Side-chain replacements in a minibinder against the flavin reductase RutF

The target is RutF from Actinophytocola oryzae, possibly a single domain of it: MNAAQLRDFMRSWATGVAVVTALLDGKPVGCTVNAFTSVSLDPPLVLVSLTETSQTLTAIRDNHTFGVNILAENQHHLATHFATTPPAHRFAAVPHELTTGIPTLTDALATLTCSVADTIRVADHVLVFGRPRRHTSPAATTPAILYAGGYRALA

The starting binder has 76 residues: NLLDFLDNKDFSDEQKELVKKVFENMKKVKKEKGLDENPYSPDDISSIKFAFDMAGFDEDETKEILEHIFDDVKSQ

The predicted pose of the binder on its target:
């Protein structure tokens, strides 16, 4: 199976979309992911997968903390923004705050702050295991859903 | 050029706007860095490919679009 075949298979797997956030030299950084999952409830553990060259990963390694910001259905533009805008410009016009020293997006569907529990390098990615610390749900709406190569609304 | 390429494709207005935004961002970074070559890191390219996937482009479309963007940025 090649990369194109796996990509095609994975389009059958509906996901949310999130922005992973952290601090680099006191400044917020972040990137869009859909490679986010719960690993365990007891103990509480989550997982994100980041490319090994990611600026966000560098920040996570430096601070041993990160945020996960689940995006709402009306925030597709933020998903695009945190994937395509030059890293230095990503936070200039995006509402955010520090929650226990960790950047979080104030209008996200839900936010989670984590300490790093472990990391594992696999191929050109690093799996980052997070120990959840605090969460918020500031928006009372439905999530952004990625399915079949596009965004889908919940009815 | 990129605009001619986009005019010859059956992409949505949203898809075309995404491609134009990436092109403008890449021109901006090239100008800021003063480089004659591709200003984007492999991580930047991976993030852009992910955005194109979210917009419904397939792998062949993504490759072709990026080639046009790189060619047009280089000719600036």
């Amino acid at each position: 199976m090649n990369a194109a075949q796996l990509r095609d298979f994975m389009r059958s797997w509906a996901t949310g979309v999130a922005v992973v956030t952290a601090l680099l030299d006191g400044k917020p950084v972040g990137c869009t992911v859909n490679a986010f999952t719960s690993v365990s409830l007891d103990p509480p553990l989550v997982l994100v997968s980041l490319t090994e060259t990611s600026q966000t990963l560098t920040a996570i390694r430096d601070n041993h903390t990160f945020g996960v910001n689940i995006l709402a259905e009306n925030q597709h533009h933020l998903a695009t923004h945190f994937a395509t805008t030059p890293p230095a410009h990503r936070f200039a016009a995006v509402p955010h705050e520090l929650t226990t020293g960790i950047p979080t997006l104030t209008d996200a569907l839900a936010t989670l702050t984590c300490s790093v529990a472990d990391t594992i390098r696999v191929a050109d990615h690093v799996l980052v295991f997070g120990r959840p610390r605090r969460h918020t749900s500031p928006a009372a709406t439905t999530p952004a859903i990625l399915y079949a190569g596009g965004y889908r609304a919940l009815a | 050029n990129l605009l001619d390429f986009l005019d010859n494709k059956d992409f949505s207005d949203e898809q075309k706007e995404l491609v134009k935004k990436v092109f403008e961002n890449m021109k901006k970074v090239k100008k800021e860095k003063g480089l004659d070559e591709n200003p984007y890191s492999p991580d930047d390219i991976s993030s852009i490919k992910f955005a194109f996937d979210m917009a419904g482009f397939d792998e062949d479309e993504t490759k072709e679009i990026l080639e046009h963007i790189f060619d047009d940025v280089k000719s600036q």

The site runs from the target's helical R7 and R11, past strand residues T32, V33 and L146, to a stretch from A79 to H89, with a loop around T53 also in reach. The binder's helix 2 lies against target T84 and P86. In helix 3, binder F50 rests on target T32, V33 and N34, and binder D53 pairs with both arginines. All structures and binding effects here come from computation, not measurement. Each step makes replacements in the best binder so far, called the baseline.

Step 1 combines P42D and S47G in helix 3 with D72E in helix 4. Of the old residues, only S47 steadily touches the target, at A83. The result is likely a better binder than the starting design. G47 only grazes A83, while D42 and E72 make no lasting contact. Binder I48 now meets target T84 and the M54 backbone bonds to target G150, though N25 loses its bond to target T84 and M54 leaves target T32. Trimming position 47 may let the helix settle differently, but the three effects cannot be separated. All three enter the baseline.

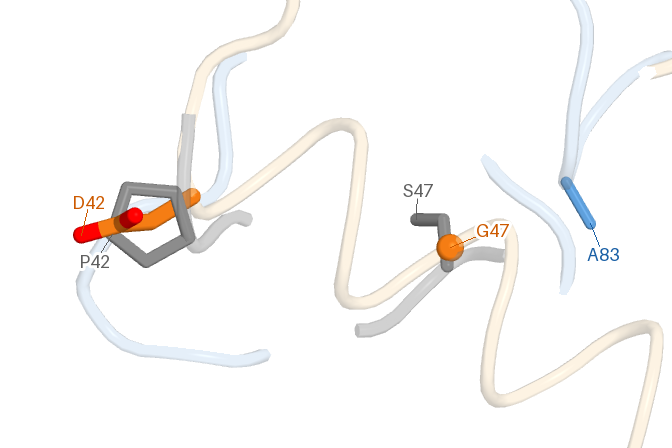
S47G and P42D with target A83; old side chains are gray, new ones orange and target residues blue. In every panel, a dashed line is a polar contact in that particular model; the description keeps to bonds found in a majority of the models.

Step 2 tries K21Y in helix 2, where the lysine brushes target T84 and T85. It would seem that predicted affinity stays about where it was. The tyrosine lies against target T80 and hydrogen-bonds to T85, but contacts at this margin may only repay the cost of displacing water. The baseline keeps K21.

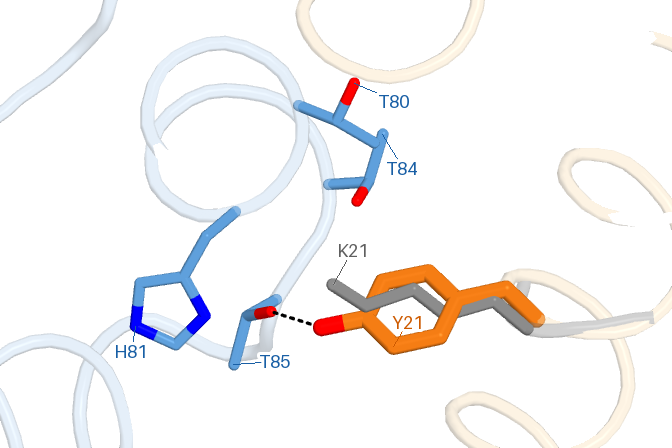
K21Y with target T80, H81, T84 and T85.

Step 3 brings together E32K, I48L and D53E. In the baseline, E32 hydrogen-bonds to target H89, I48 rests on target T84, and D53 forms salt bridges with target R7 and R11. This variant is predicted to bind far worse and is dropped. L48 still meets T84, but K32 lets go of H89 and E53 forms neither salt bridge. Binder D43 and F57 also lose hydrogen bonds. Glutamate keeps aspartate's charge but is longer, so it may sit badly against the arginines, although the other replacements could share the blame.

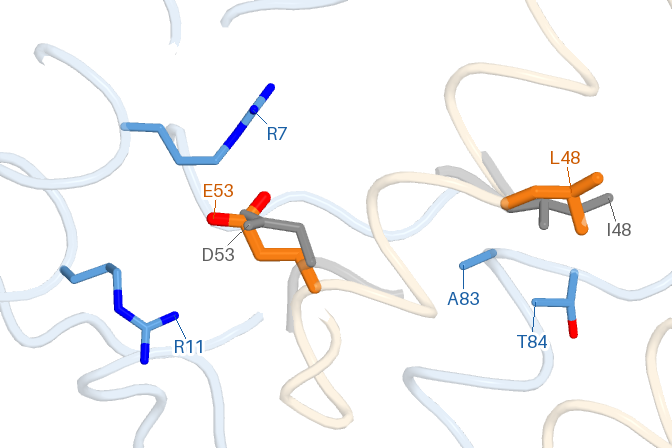
D53E and I48L with target R7, R11, A83 and T84.

Step 4 makes K21R, replacing the lysine that skims target T84 and T85. In the prediction, it matches the baseline. The arginine only grazes target T80, and binder D43 gains a hydrogen bond to target T53. Keeping the charge at a lightly engaged position plausibly changes little, and K21 stays.

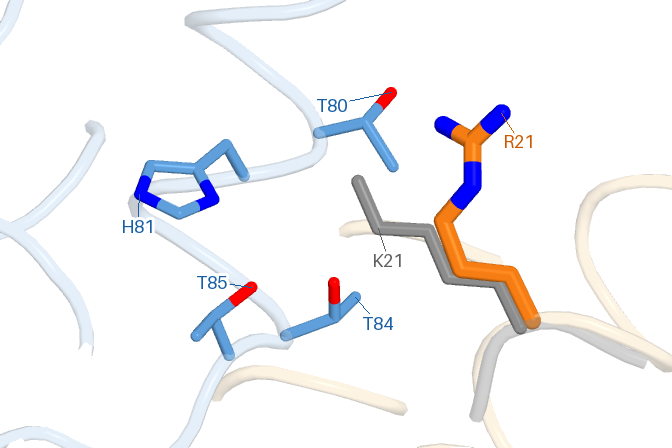
K21R with target T80, H81, T84 and T85.

Step 5 shortens the same lysine with K21S, beside target T84 and T85. The computed effect on binding is negligible, and the baseline stands. Serine makes no steady contact. With aromatic, charged and small side chains all faring alike, position 21 appears to contribute little.

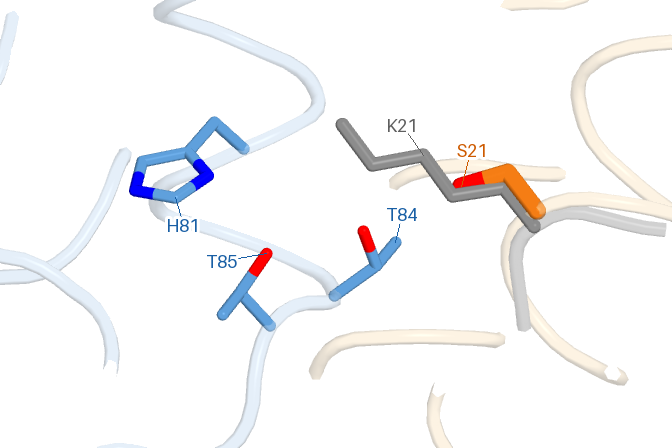
K21S with target H81, T84 and T85.

Step 6 is F50Y, adding a hydroxyl to the helix 3 ring that lies on target T32, V33 and N34. The result is likely a far poorer binder, so F50 stays. Tyrosine keeps the packing on T32 and V33 and even hydrogen-bonds to N34 and its backbone. The contacts alone do not explain the drop. Perhaps a polar group here pays more for shedding water than its new bonds return.

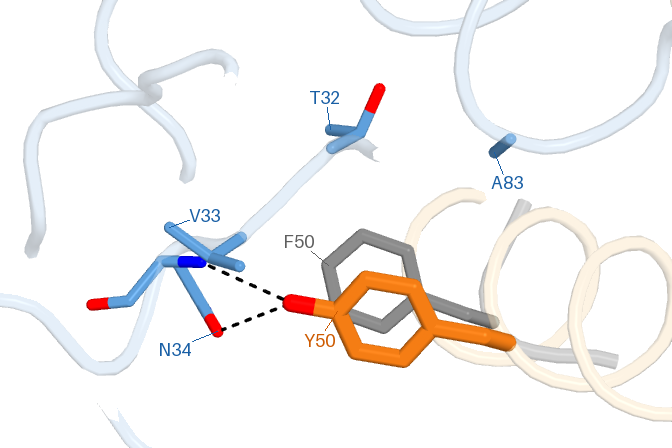
F50Y with target T32, V33, N34 and A83.

Step 7 pairs D43E with F57D. D43, early in helix 3, hydrogen-bonds to target T51 and lies against T53 and S54, while F57, in the loop after that helix, bonds through its backbone to target R11. Predicted affinity falls steeply, and the pair is discarded. The binder no longer takes a reliable position, so there are no new contacts to read. Exchanging a large nonpolar ring for a charge might unsettle the loop, but that is conjecture.

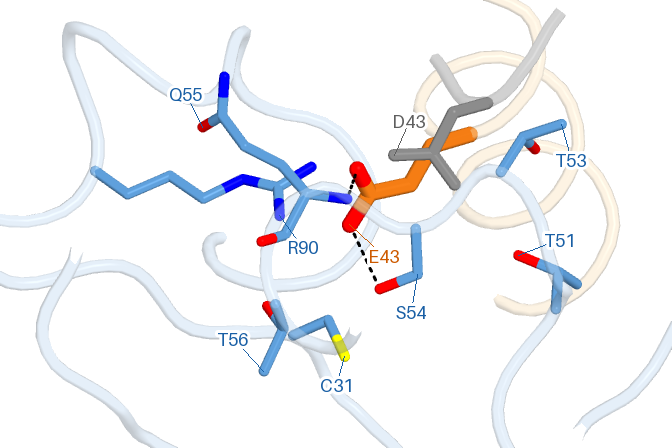
D43E with the target's surroundings, including T51, T53, S54 and Q55.

Step 8 applies D44G and G56D. D44 lightly touches target A83 and P87, and loop residue G56 makes a backbone-to-backbone hydrogen bond with target G149. The variant is expected to bind worse and is left behind. D56 gains salt bridges with target R7 and R11, but the G149 bond gives way to packing, binder D53 loses its salt bridge to R11, and binder D43 loses target T51 and T53. The new acid may compete with D53, while glycine at 44 could loosen the helix.

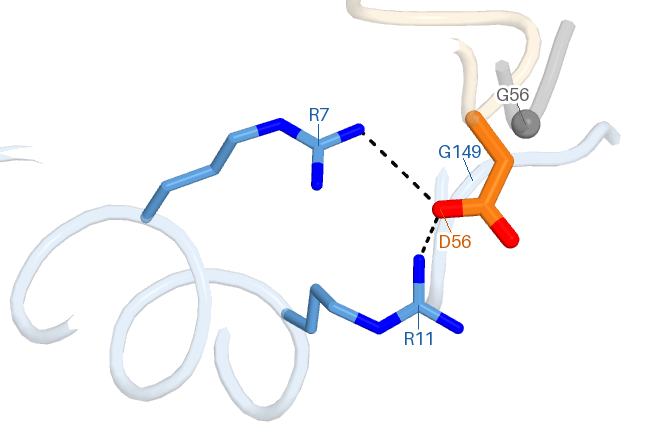
G56D with target R7, R11 and G149.

Step 9 joins K28Q, at a helix 2 position without steady target contact, to F50H, at the ring covering target T32, V33 and N34. The pair is predicted to underperform the baseline and is not kept. Q28 stays clear of the target, while H50 retains T32 and V33 and hydrogen-bonds to N34. As with tyrosine, a more polar ring gains a bond in a weaker design. That suggests a preference for a nonpolar ring, though K28Q may contribute.

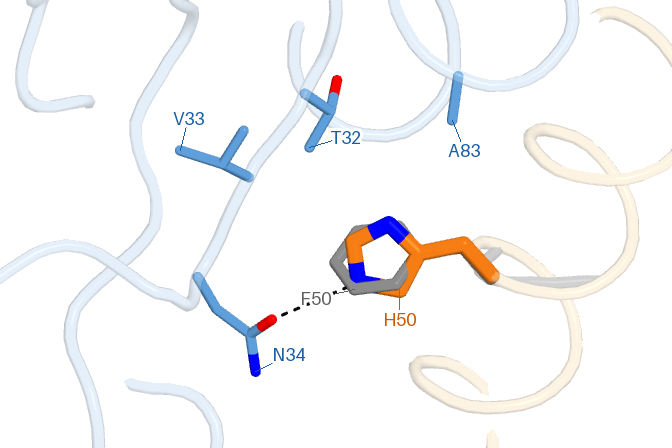
F50H with target T32, V33, N34 and A83.

Step 10 introduces V29L and A55S. V29 sits against target P86, and A55 just reaches target G149. The modelled effect is about neutral, so neither is adopted. Both new residues repeat the old contacts, suggesting that P86 accepts either aliphatic side chain. Binder D43 loses its bond to target T51 at no evident cost.

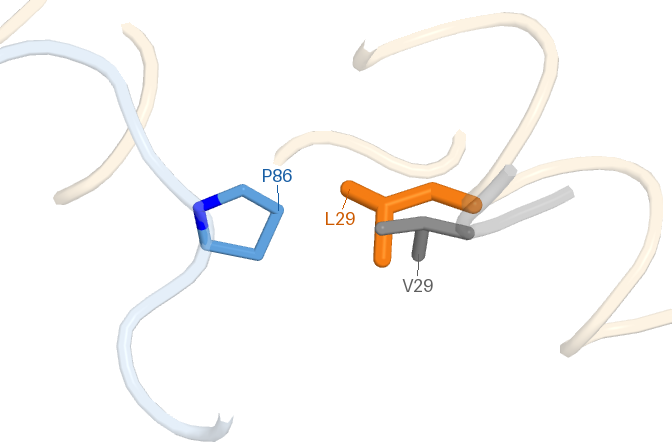
V29L with target P86.

Step 11 tests N25R and Y40F. N25 rests on target P86, and Y40, in the loop before helix 3, brushes target T84 and P86. This is likely a much poorer binder, and the baseline is unchanged. R25 lies on target T85 instead, F40 has no lasting contact, and binder E32 loses its bond to target H89. Together the replacements seem to disturb the fit around the proline.

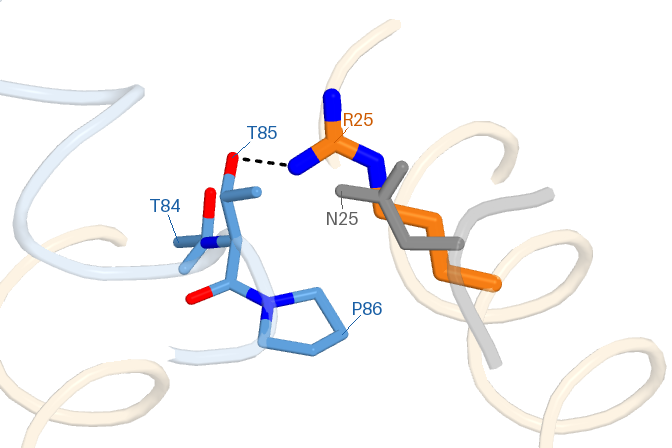
N25R with target T84, T85 and P86.

Step 12 combines L18M and A51D. L18 in helix 2 skims target T80 and T84, and A51 in helix 3 skims target A83 and T84. Predicted affinity ends up far lower, and both are dropped. No dependable bound arrangement emerges. Alanine's light contact may conceal a tight space unsuited to a larger, charged group, though L18M is not tested separately.

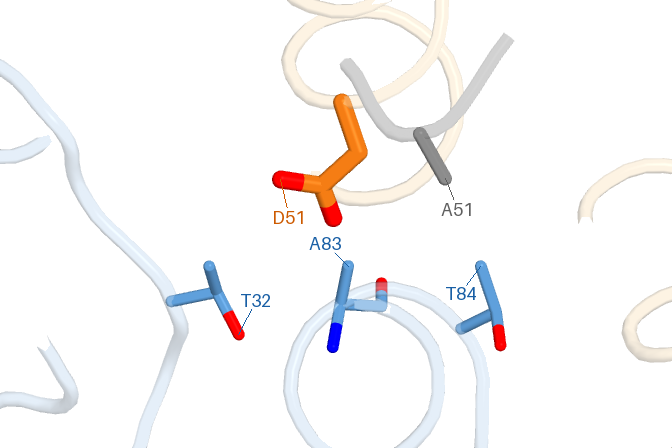
A51D with target T32, A83 and T84.

Step 13 makes D43E, I48L and I69L. D43 engages target T51, T53 and S54, I48 meets target T84, and I69 in helix 4 has no steady target contact. The variant is predicted to bind worse and is set aside. L48 keeps T84, while E43 gives up T51 and T53, keeps S54 and bonds to the backbone of target Q55. The longer acid may fit this loop less well, or the leucines may alter the binder's own packing. A bound arrangement survives, so D43E alone probably does not explain step 7.

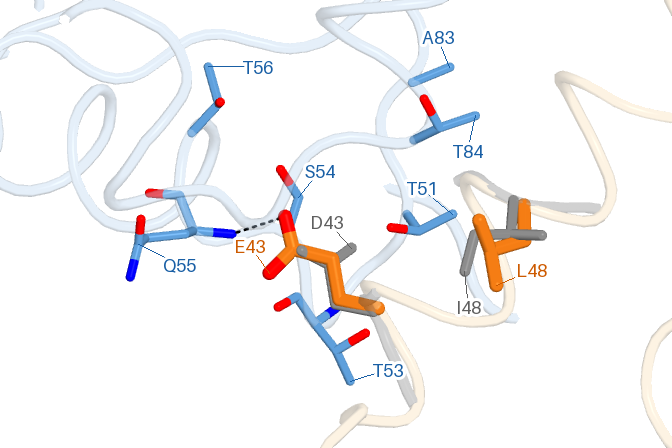
D43E and I48L with target residues including T51, T53, S54, Q55 and T84.

Step 14 pairs K28M with A51G. K28 has no lasting target contact, and A51 lightly touches target A83 and T84. In the prediction, this pair outperforms the baseline, and both are carried forward. M28 lies against target H89, while G51 remains close to A83 and T84. Binder M54 regains target T32 but loses its backbone bond to target G150. Methionine's flexible, nonpolar chain suits a histidine ring, and glycine may ease the same tight space suspected in step 12. Either could account for the gain.

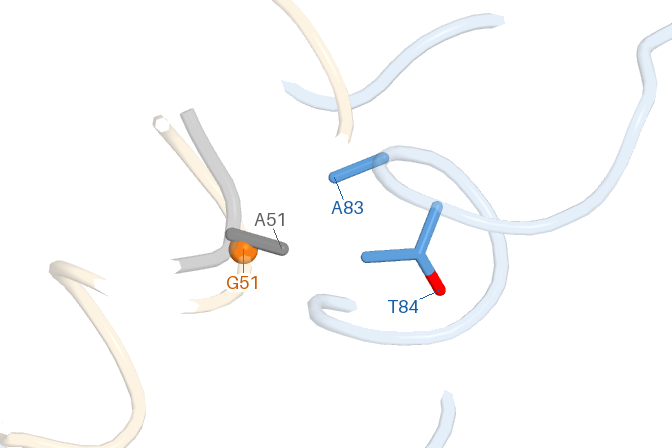
A51G with target A83 and T84.

Step 15 is E59L in helix 4, where the glutamate forms a salt bridge with target R7. The computed effect is roughly nil, and E59 stays. Leucine lies against target A4 and R7, and the backbones of binder D53 and F57 gain bonds to the target's arginines. These contacts plausibly offset the lost charge pair.

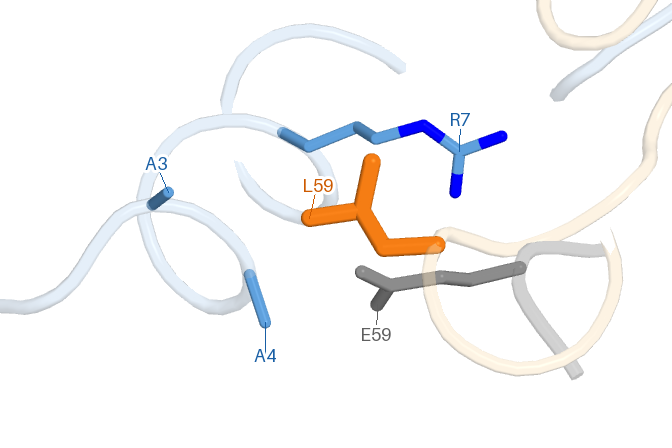
E59L with target A3, A4 and R7.

Step 16 tries E32D and D43N. E32 hydrogen-bonds to target H89, while D43 bonds to target T51 and rests on T53. The result is likely a poorer binder and is not kept. N43 preserves those contacts, but D32 only grazes H89. The shorter acid probably cannot reach, although losing the charge at 43 may also matter.

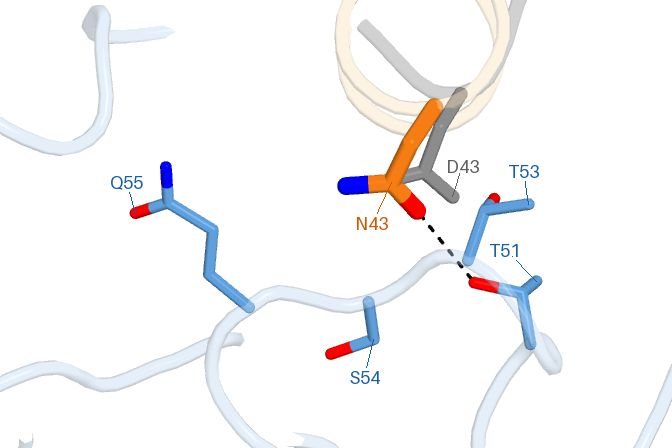
D43N with target T51, T53, S54 and Q55.

Step 17 makes D44Y in helix 3, where the aspartate just touches target P87. It would seem that predicted affinity rises, and the replacement joins the baseline. Tyrosine spreads across target T85, P86 and P87. Binder D43 trades target T51 and T53 for the Q55 backbone, D42 takes up target T53, and Y40 loses its packing on target P86. Aromatic rings pack well against proline, which likely explains the gain from this single change.

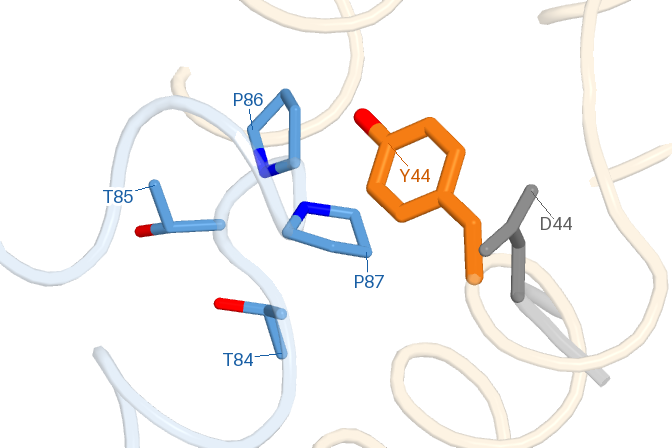
D44Y with target T84, T85, P86 and P87.

The best design overall carries K28M, P42D, D44Y, S47G, A51G and D72E. It is predicted to bind far better than the start, and its interface is modelled with confidence.

Its sequence is: NLLDFLDNKDFSDEQKELVKKVFENMKMVKKEKGLDENPYSDDYISGIKFGFDMAGFDEDETKEILEHIFDEVKSQ

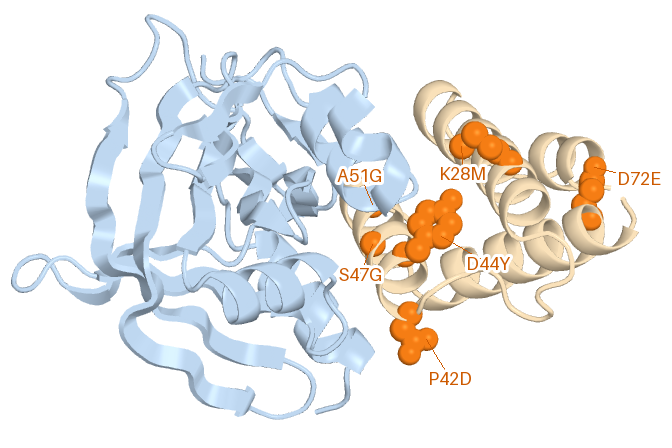
The final complex, with the target pale blue, the binder pale orange and side chains that differ from the start as orange spheres.

The predictions favor a binder with phenylalanine at 50 over target T32, V33 and N34, and tyrosine at 44 across target T85 to P87. These have the clearest support, from single replacements. Binder N25 and an aliphatic residue at 29 also cover target P86, I48 covers target T84, and M54 covers target T32 and L146.

Evidence from combined replacements favors glycine at 47 and 51 near target A83, methionine at 28 and glutamate at 32 beside target H89, and aspartate at 43 by target S54 and Q55. It also favors aspartate at 53 for target R7 and R11, with binder G56 and F57 kept for their backbone bonds. Positions 21 and 59 appear tolerant.

The predictions argue against polar rings at 50 and, less firmly, against new acids at 51, 56 or 57, arginine at 25, and changing the length of the acids at 32, 43 and 53. On this target, an added hydrogen bond or salt bridge is a poor guide to predicted binding unless the surrounding fit is preserved.